# Shaping a nanobody to an acidic beta sheet

The surface this nanobody covers consists mostly of beta strands, with many acidic side chains beside a patch of hydrophobic and aromatic ones. It belongs to a DUF4097 family beta strand repeat-containing protein from an unclassified Lactobacillus.

Target sequence: DAKKIKATVNNKSLTISSSHSIRKGRYNVSVTVPNSDALQSITGYSYGSNVSLHKLNLTDIQLAAIYGDVTLDKIKTDELKLRQVSGDFTANDSTINKASLTSDTGDTVISSCKFQMNAKYSDVYDVEVEDSKILGNSSFSLHEGDFIMYDSPKIGYNLSCSKKNKIKFFGKSHSTHFERTINNKPILTVKDRKGDIHIFD

Starting nanobody: QVQLQESGGGLVQAGGSLRLSCAASGSTSGIRSVGWYRQAPGKLRELVAAIFYRGKIGYADSVKGRFTISRDNAKNTVYLQMNSLKAEDTAVYYCNAKQRIGRRRYEYWGQGTQVTVSS

All complexes here are computed models, and the binding outcomes are predictions drawn from them, not measurements. Numbering is sequential along each chain. Mutations are always in the binder, and each mutant is compared with its parent, the best design so far, which only an improvement replaces.

## The arginines of CDR3

Arg103→Ile replaces a residue that forms a salt bridge with target Asp123. The prediction is that it weakens binding. The mutant has no reliable placement on the target, which suggests that this charge pair helps anchor the loop.

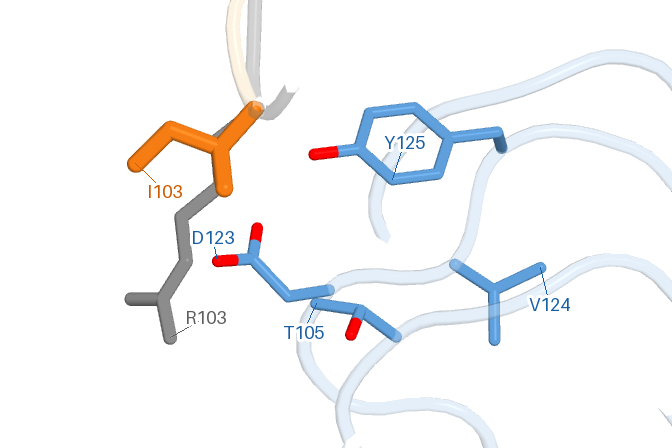
Arg103→Ile near target Thr105 and Asp123, with the old side chain gray, the new one orange and target residues blue. These views use one predicted model apiece and draw its polar contacts as dashes; only those that persist from model to model count as bonds in the text.

Arg100→Tyr changes a side chain that pairs with target Asp107 and Asp126 and hydrogen-bonds to the backbone of Gly106 and Val124. For this binder, it is predicted to hinder binding. No dependable complex emerges, plausibly because tyrosine lacks arginine's charge and spread of hydrogen-bond donors.

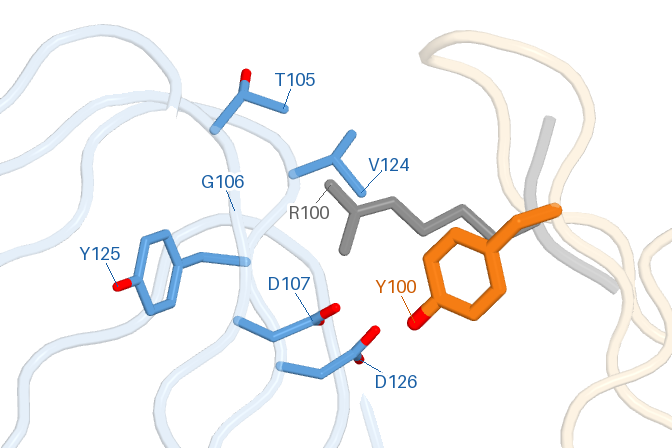
Arg100→Tyr, overlaid on the parent's pose, near target Gly106, Asp107, Val124 and Asp126.

Lys56→Leu/Arg100→Lys/Arg105→Ile alters Arg100 along with CDR2's salt bridge to target Glu130 and Arg105's bridges to Glu144 and Asp146. The combination yields a looser predicted binder. Its position is uncertain; lost positive charge is a likely cause, though no one mutation can be blamed.

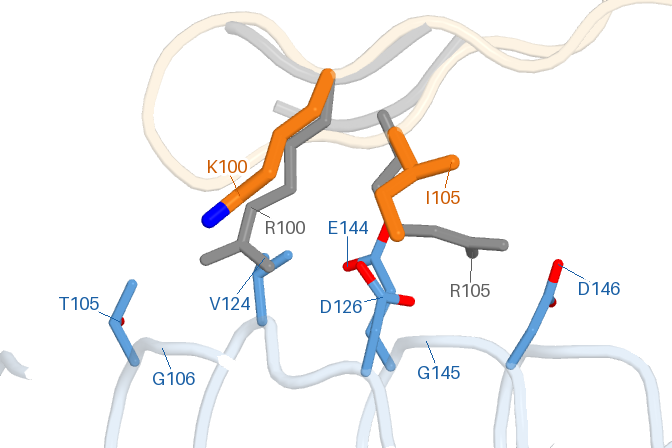
Arg105→Ile and Arg100→Lys, overlaid on the parent's pose, near target Asp126, Glu144 and Asp146.

## CDR1 and CDR2 on the acidic strands

In Val34→Met/Tyr53→Leu/Arg104→Thr, the original tyrosine only grazes target Asp107 and Glu128, and the other two residues make no lasting contact. The models suggest that this set strengthens binding, and it becomes the parent. Leu53 rests against target Glu128, while binder Arg54 gains a salt bridge to Glu130. Met34 and Thr104 make no lasting contact either, so CDR2 may be responsible, but the mutations are not tested separately.

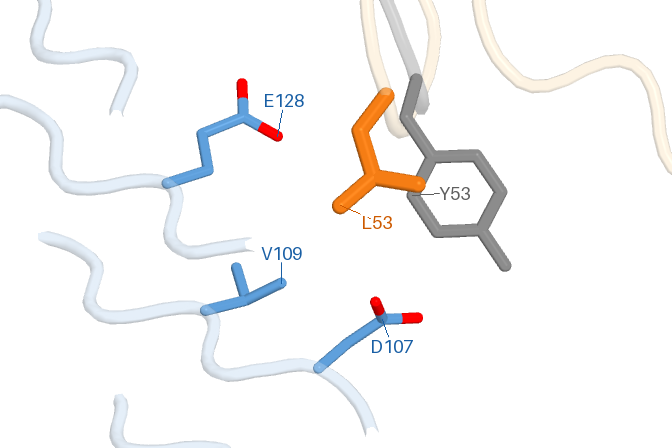
Tyr53→Leu near target Asp107, Val109 and Glu128.

Arg32→Lys changes the CDR1 residue that bridges target Asp107 and Asp126. In this parent, it hinders predicted binding. The mutant finds no clear docking position despite keeping the charge, so arginine's reach and broad guanidinium group probably matter.

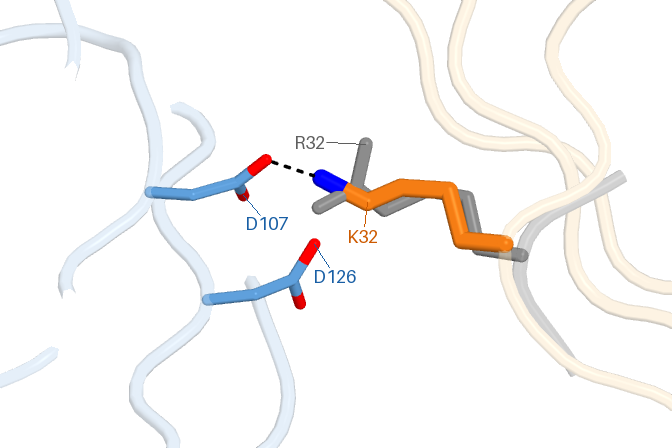
Arg32→Lys near target Asp107 and Asp126.

Leu53→Trp replaces the leucine lying against target Glu128. It yields a much tighter predicted binder and is carried forward. Trp53 spreads over target Asp126, Val127, Glu128 and Ile148, and binder Arg54 now also packs against Glu128. The broad indole ring seems to cover surface that leucine cannot reach.

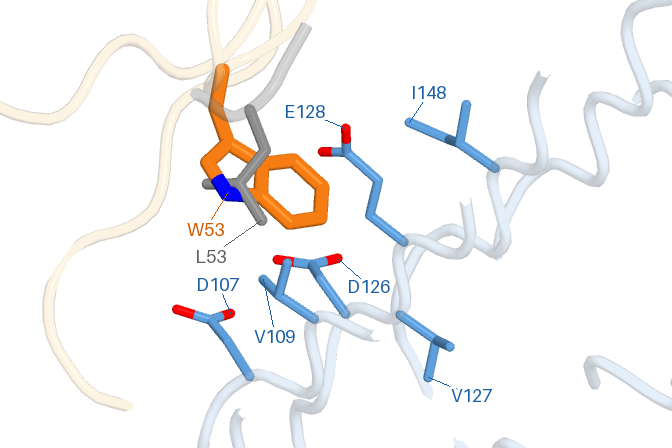
Leu53→Trp near target Asp126, Val127, Glu128 and Ile148.

Trp53→Thr puts a small polar residue over that same stretch of the target. The prediction is that it greatly weakens binding. No convincing complex remains, presumably because threonine is too short to replace the ring's packing.

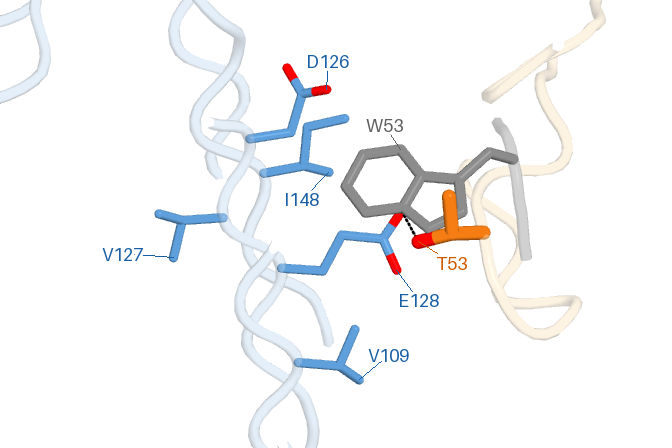
Trp53→Thr near target Asp126, Val127, Glu128 and Ile148.

Arg54→Met changes a residue that lies against target Val109 and pairs with Glu128 and Glu130. For this binder, it is expected to hinder binding severely. The mutant cannot be placed reliably. Methionine is similarly long and flexible but neutral, which points to the salt bridges as the important loss.

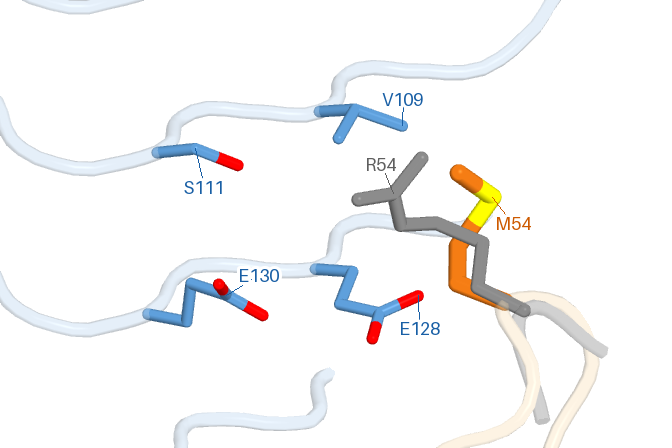
Arg54→Met near target Val109, Glu128 and Glu130.

Lys56→Tyr replaces a lysine that pairs with target Glu130 and leans on Tyr150. It yields a far looser binder in the models. Its binding geometry is unresolved, and an aromatic ring apparently cannot make up for the charge pair.

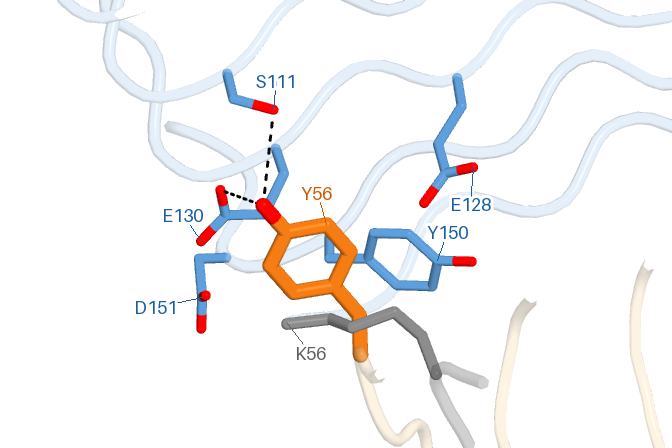
Lys56→Tyr near target Glu130 and Tyr150.

## CDR3 against the target's loops

Arg105→Thr changes a residue that bridges target Glu144 and Asp146, packs against Val124 and Gly145, and hydrogen-bonds to the Lys194 backbone. The calculation indicates that it sharply weakens binding. Thr105 makes only a backbone hydrogen bond to Glu144, and binder Arg100 loses its bonds to the target backbone. Binder Trp53 and Arg103 gain some packing, evidently too little to offset a disturbance that spreads through CDR3.

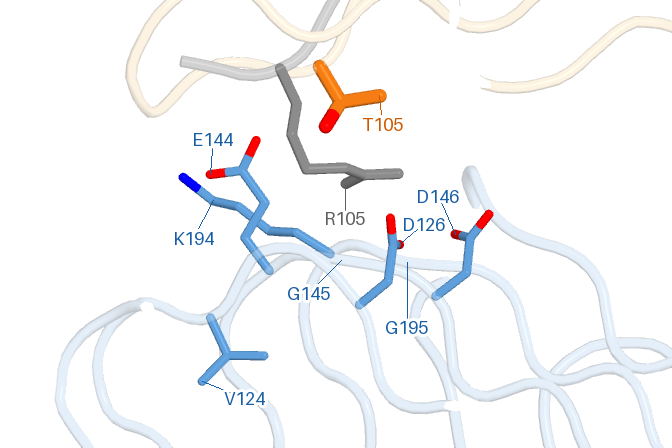
Arg105→Thr near target Val124, Glu144, Asp146 and Lys194.

Arg100→Glu reverses the charge of a residue that, in this parent, pairs with target Asp126 and hydrogen-bonds to Thr105, Gly106 and Val124. Here it hinders modelled binding. Glu100 merely brushes Val124, while binder Arg105 shifts a salt bridge from Glu144 to Asp126. That shift may partly cushion the cost of placing an acid among acids.

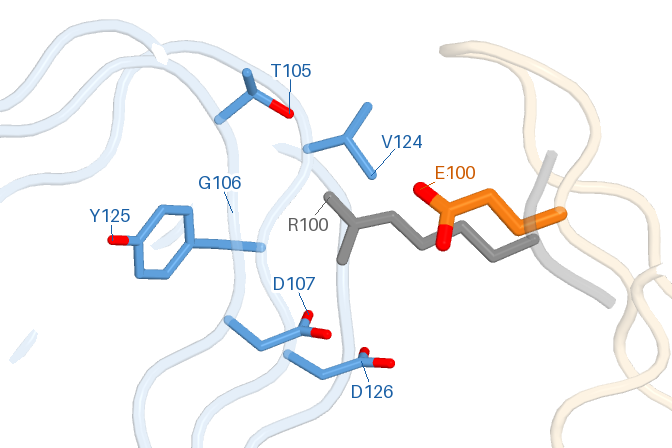
Arg100→Glu near target Thr105, Gly106, Val124 and Asp126.

## The aromatic patch and its surroundings

Phe52→Tyr adds a hydroxyl to the CDR2 ring seated on target Ile148, Tyr150, His198 and Phe200. It yields a tighter predicted binder, which becomes the parent. Tyr52 hydrogen-bonds to His198 while keeping the other packing, a likely source of the gain. The binder's framework also adjusts: Leu44 and Arg45 meet target Asn165, and Leu47 moves from target Phe200 to His198.

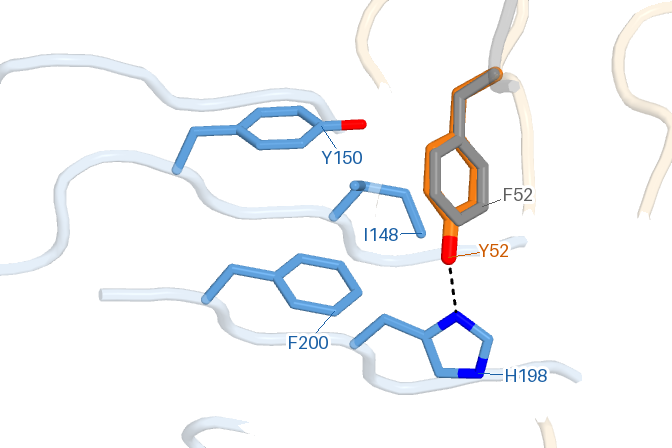
Phe52→Tyr near target Ile148, Tyr150, His198 and Phe200.

Glu107→Phe replaces a CDR3 acid that pairs with target Lys166 but also sits near the like-charged Asp196. The prediction is that it weakens binding considerably. No trustworthy arrangement results. The salt bridge may outweigh the repulsion, or the ring may fit poorly in this polar site.

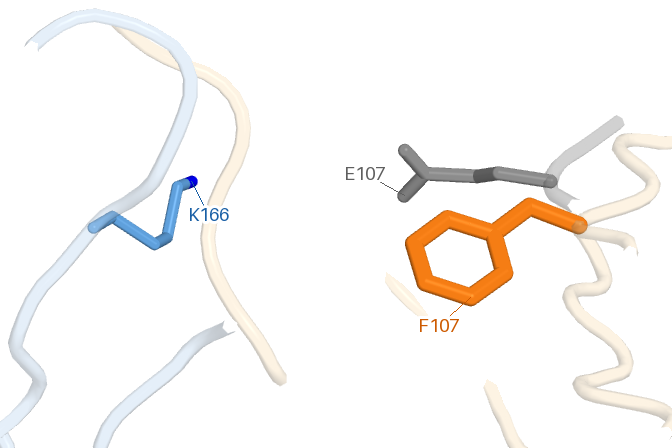
Glu107→Phe near target Lys166.

Trp53→Pro replaces the indole, which now rests on target Asp126 and Glu128. For this binder, it strongly hinders predicted binding. The complex is left undefined; proline offers little packing surface and may also distort CDR2.

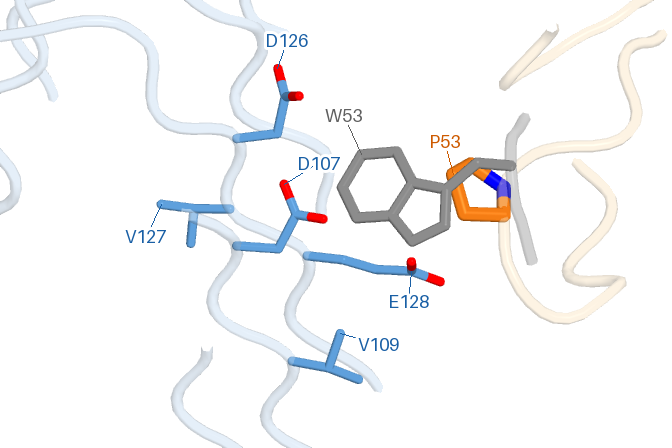
Trp53→Pro near target Asp126, Val127 and Glu128.

Tyr52→Phe/Trp53→Lys/Lys56→Arg alters the hydrogen bond to target His198, the packing on Asp126 and Glu128, and the partner of Glu130. Together they yield a much looser computed binder, with no settled placement. Earlier parents dock with Phe52, so that reversal is unlikely to explain everything. Losing tryptophan is a plausible contributor, though not isolated here.

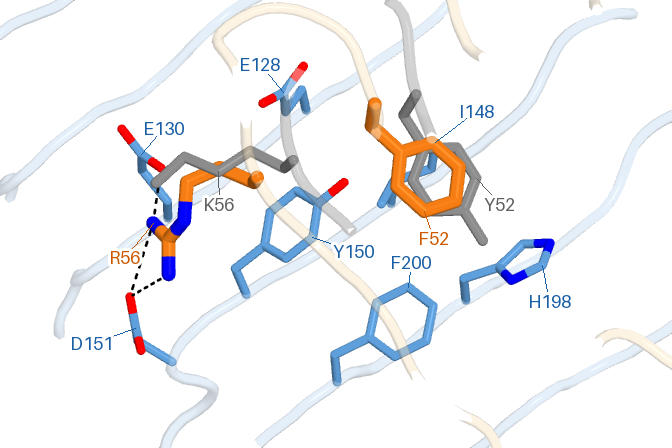
Tyr52→Phe and Lys56→Arg near target Glu130, Tyr150 and His198.

Thr28→Ile/Tyr52→Phe/Lys56→Leu changes a CDR1 residue without stable contacts, plus the partners of target His198 and Glu130. The models indicate that this greatly weakens binding, and they give no reliable complex. The result fits a need for both polar interactions, but cannot apportion the loss.

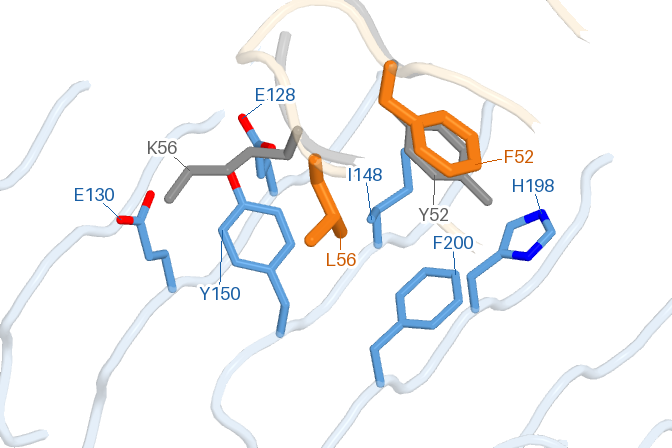
Tyr52→Phe and Lys56→Leu near target Glu130, Tyr150 and His198.

Tyr59→His changes a CDR2 residue that only skims target Gly171 and Phe200. In this parent, it is predicted to hinder binding. His59 still skims Phe200, and binder Leu47 and Lys56 gain packing. However, binder Asp61 loses its backbone hydrogen bond to target Gly171 and its bridge to Lys172, and binder Lys64 loses its bridge to Asp201. Tyrosine may therefore help position the neighboring framework.

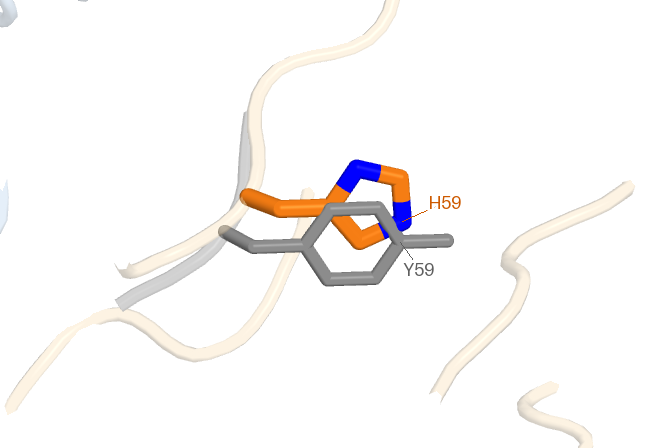
Tyr59→His, with no target residue close enough to be drawn.

## What this surface wants from a binder

The best design carries Val34→Met/Phe52→Tyr/Tyr53→Trp/Arg104→Thr and is predicted to bind far better than the starting nanobody.

Final sequence: QVQLQESGGGLVQAGGSLRLSCAASGSTSGIRSMGWYRQAPGKLRELVAAIYWRGKIGYADSVKGRFTISRDNAKNTVYLQMNSLKAEDTAVYYCNAKQRIGRTRYEYWGQGTQVTVSS

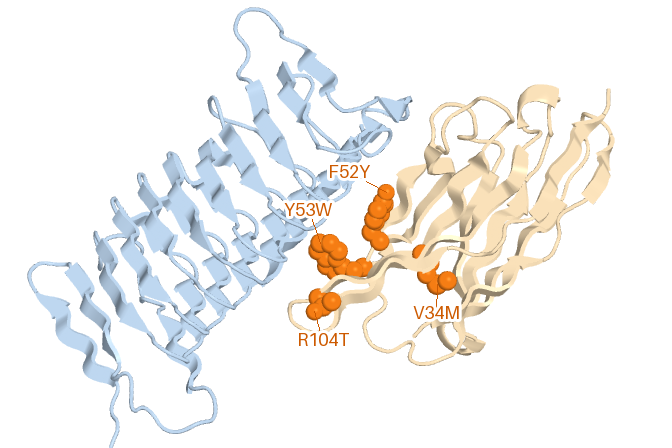
The whole final complex, with the target pale blue, the binder pale orange and side chains that differ from the start as orange spheres.

The predictions favor two aromatic residues surrounded by positive charge. In the binder, position 53 does best with tryptophan lying across the strands, and position 52 with tyrosine, which both covers the aromatic patch and hydrogen-bonds to target His198. Arginines at 32, 54, 100, 103 and 105, with lysine at 56, complement the target's acids. Binder Glu107, paired with target Lys166, and Tyr59, which appears to support framework contacts, are also worth keeping. The separate value of Met34 and Thr104 is unknown.

The models disfavor trading these salt bridges for neutral or hydrophobic side chains, placing an acid at 100, and shrinking the residue at 53. Shape appears to count alongside charge, since even lysine in place of Arg32 lowers predicted binding.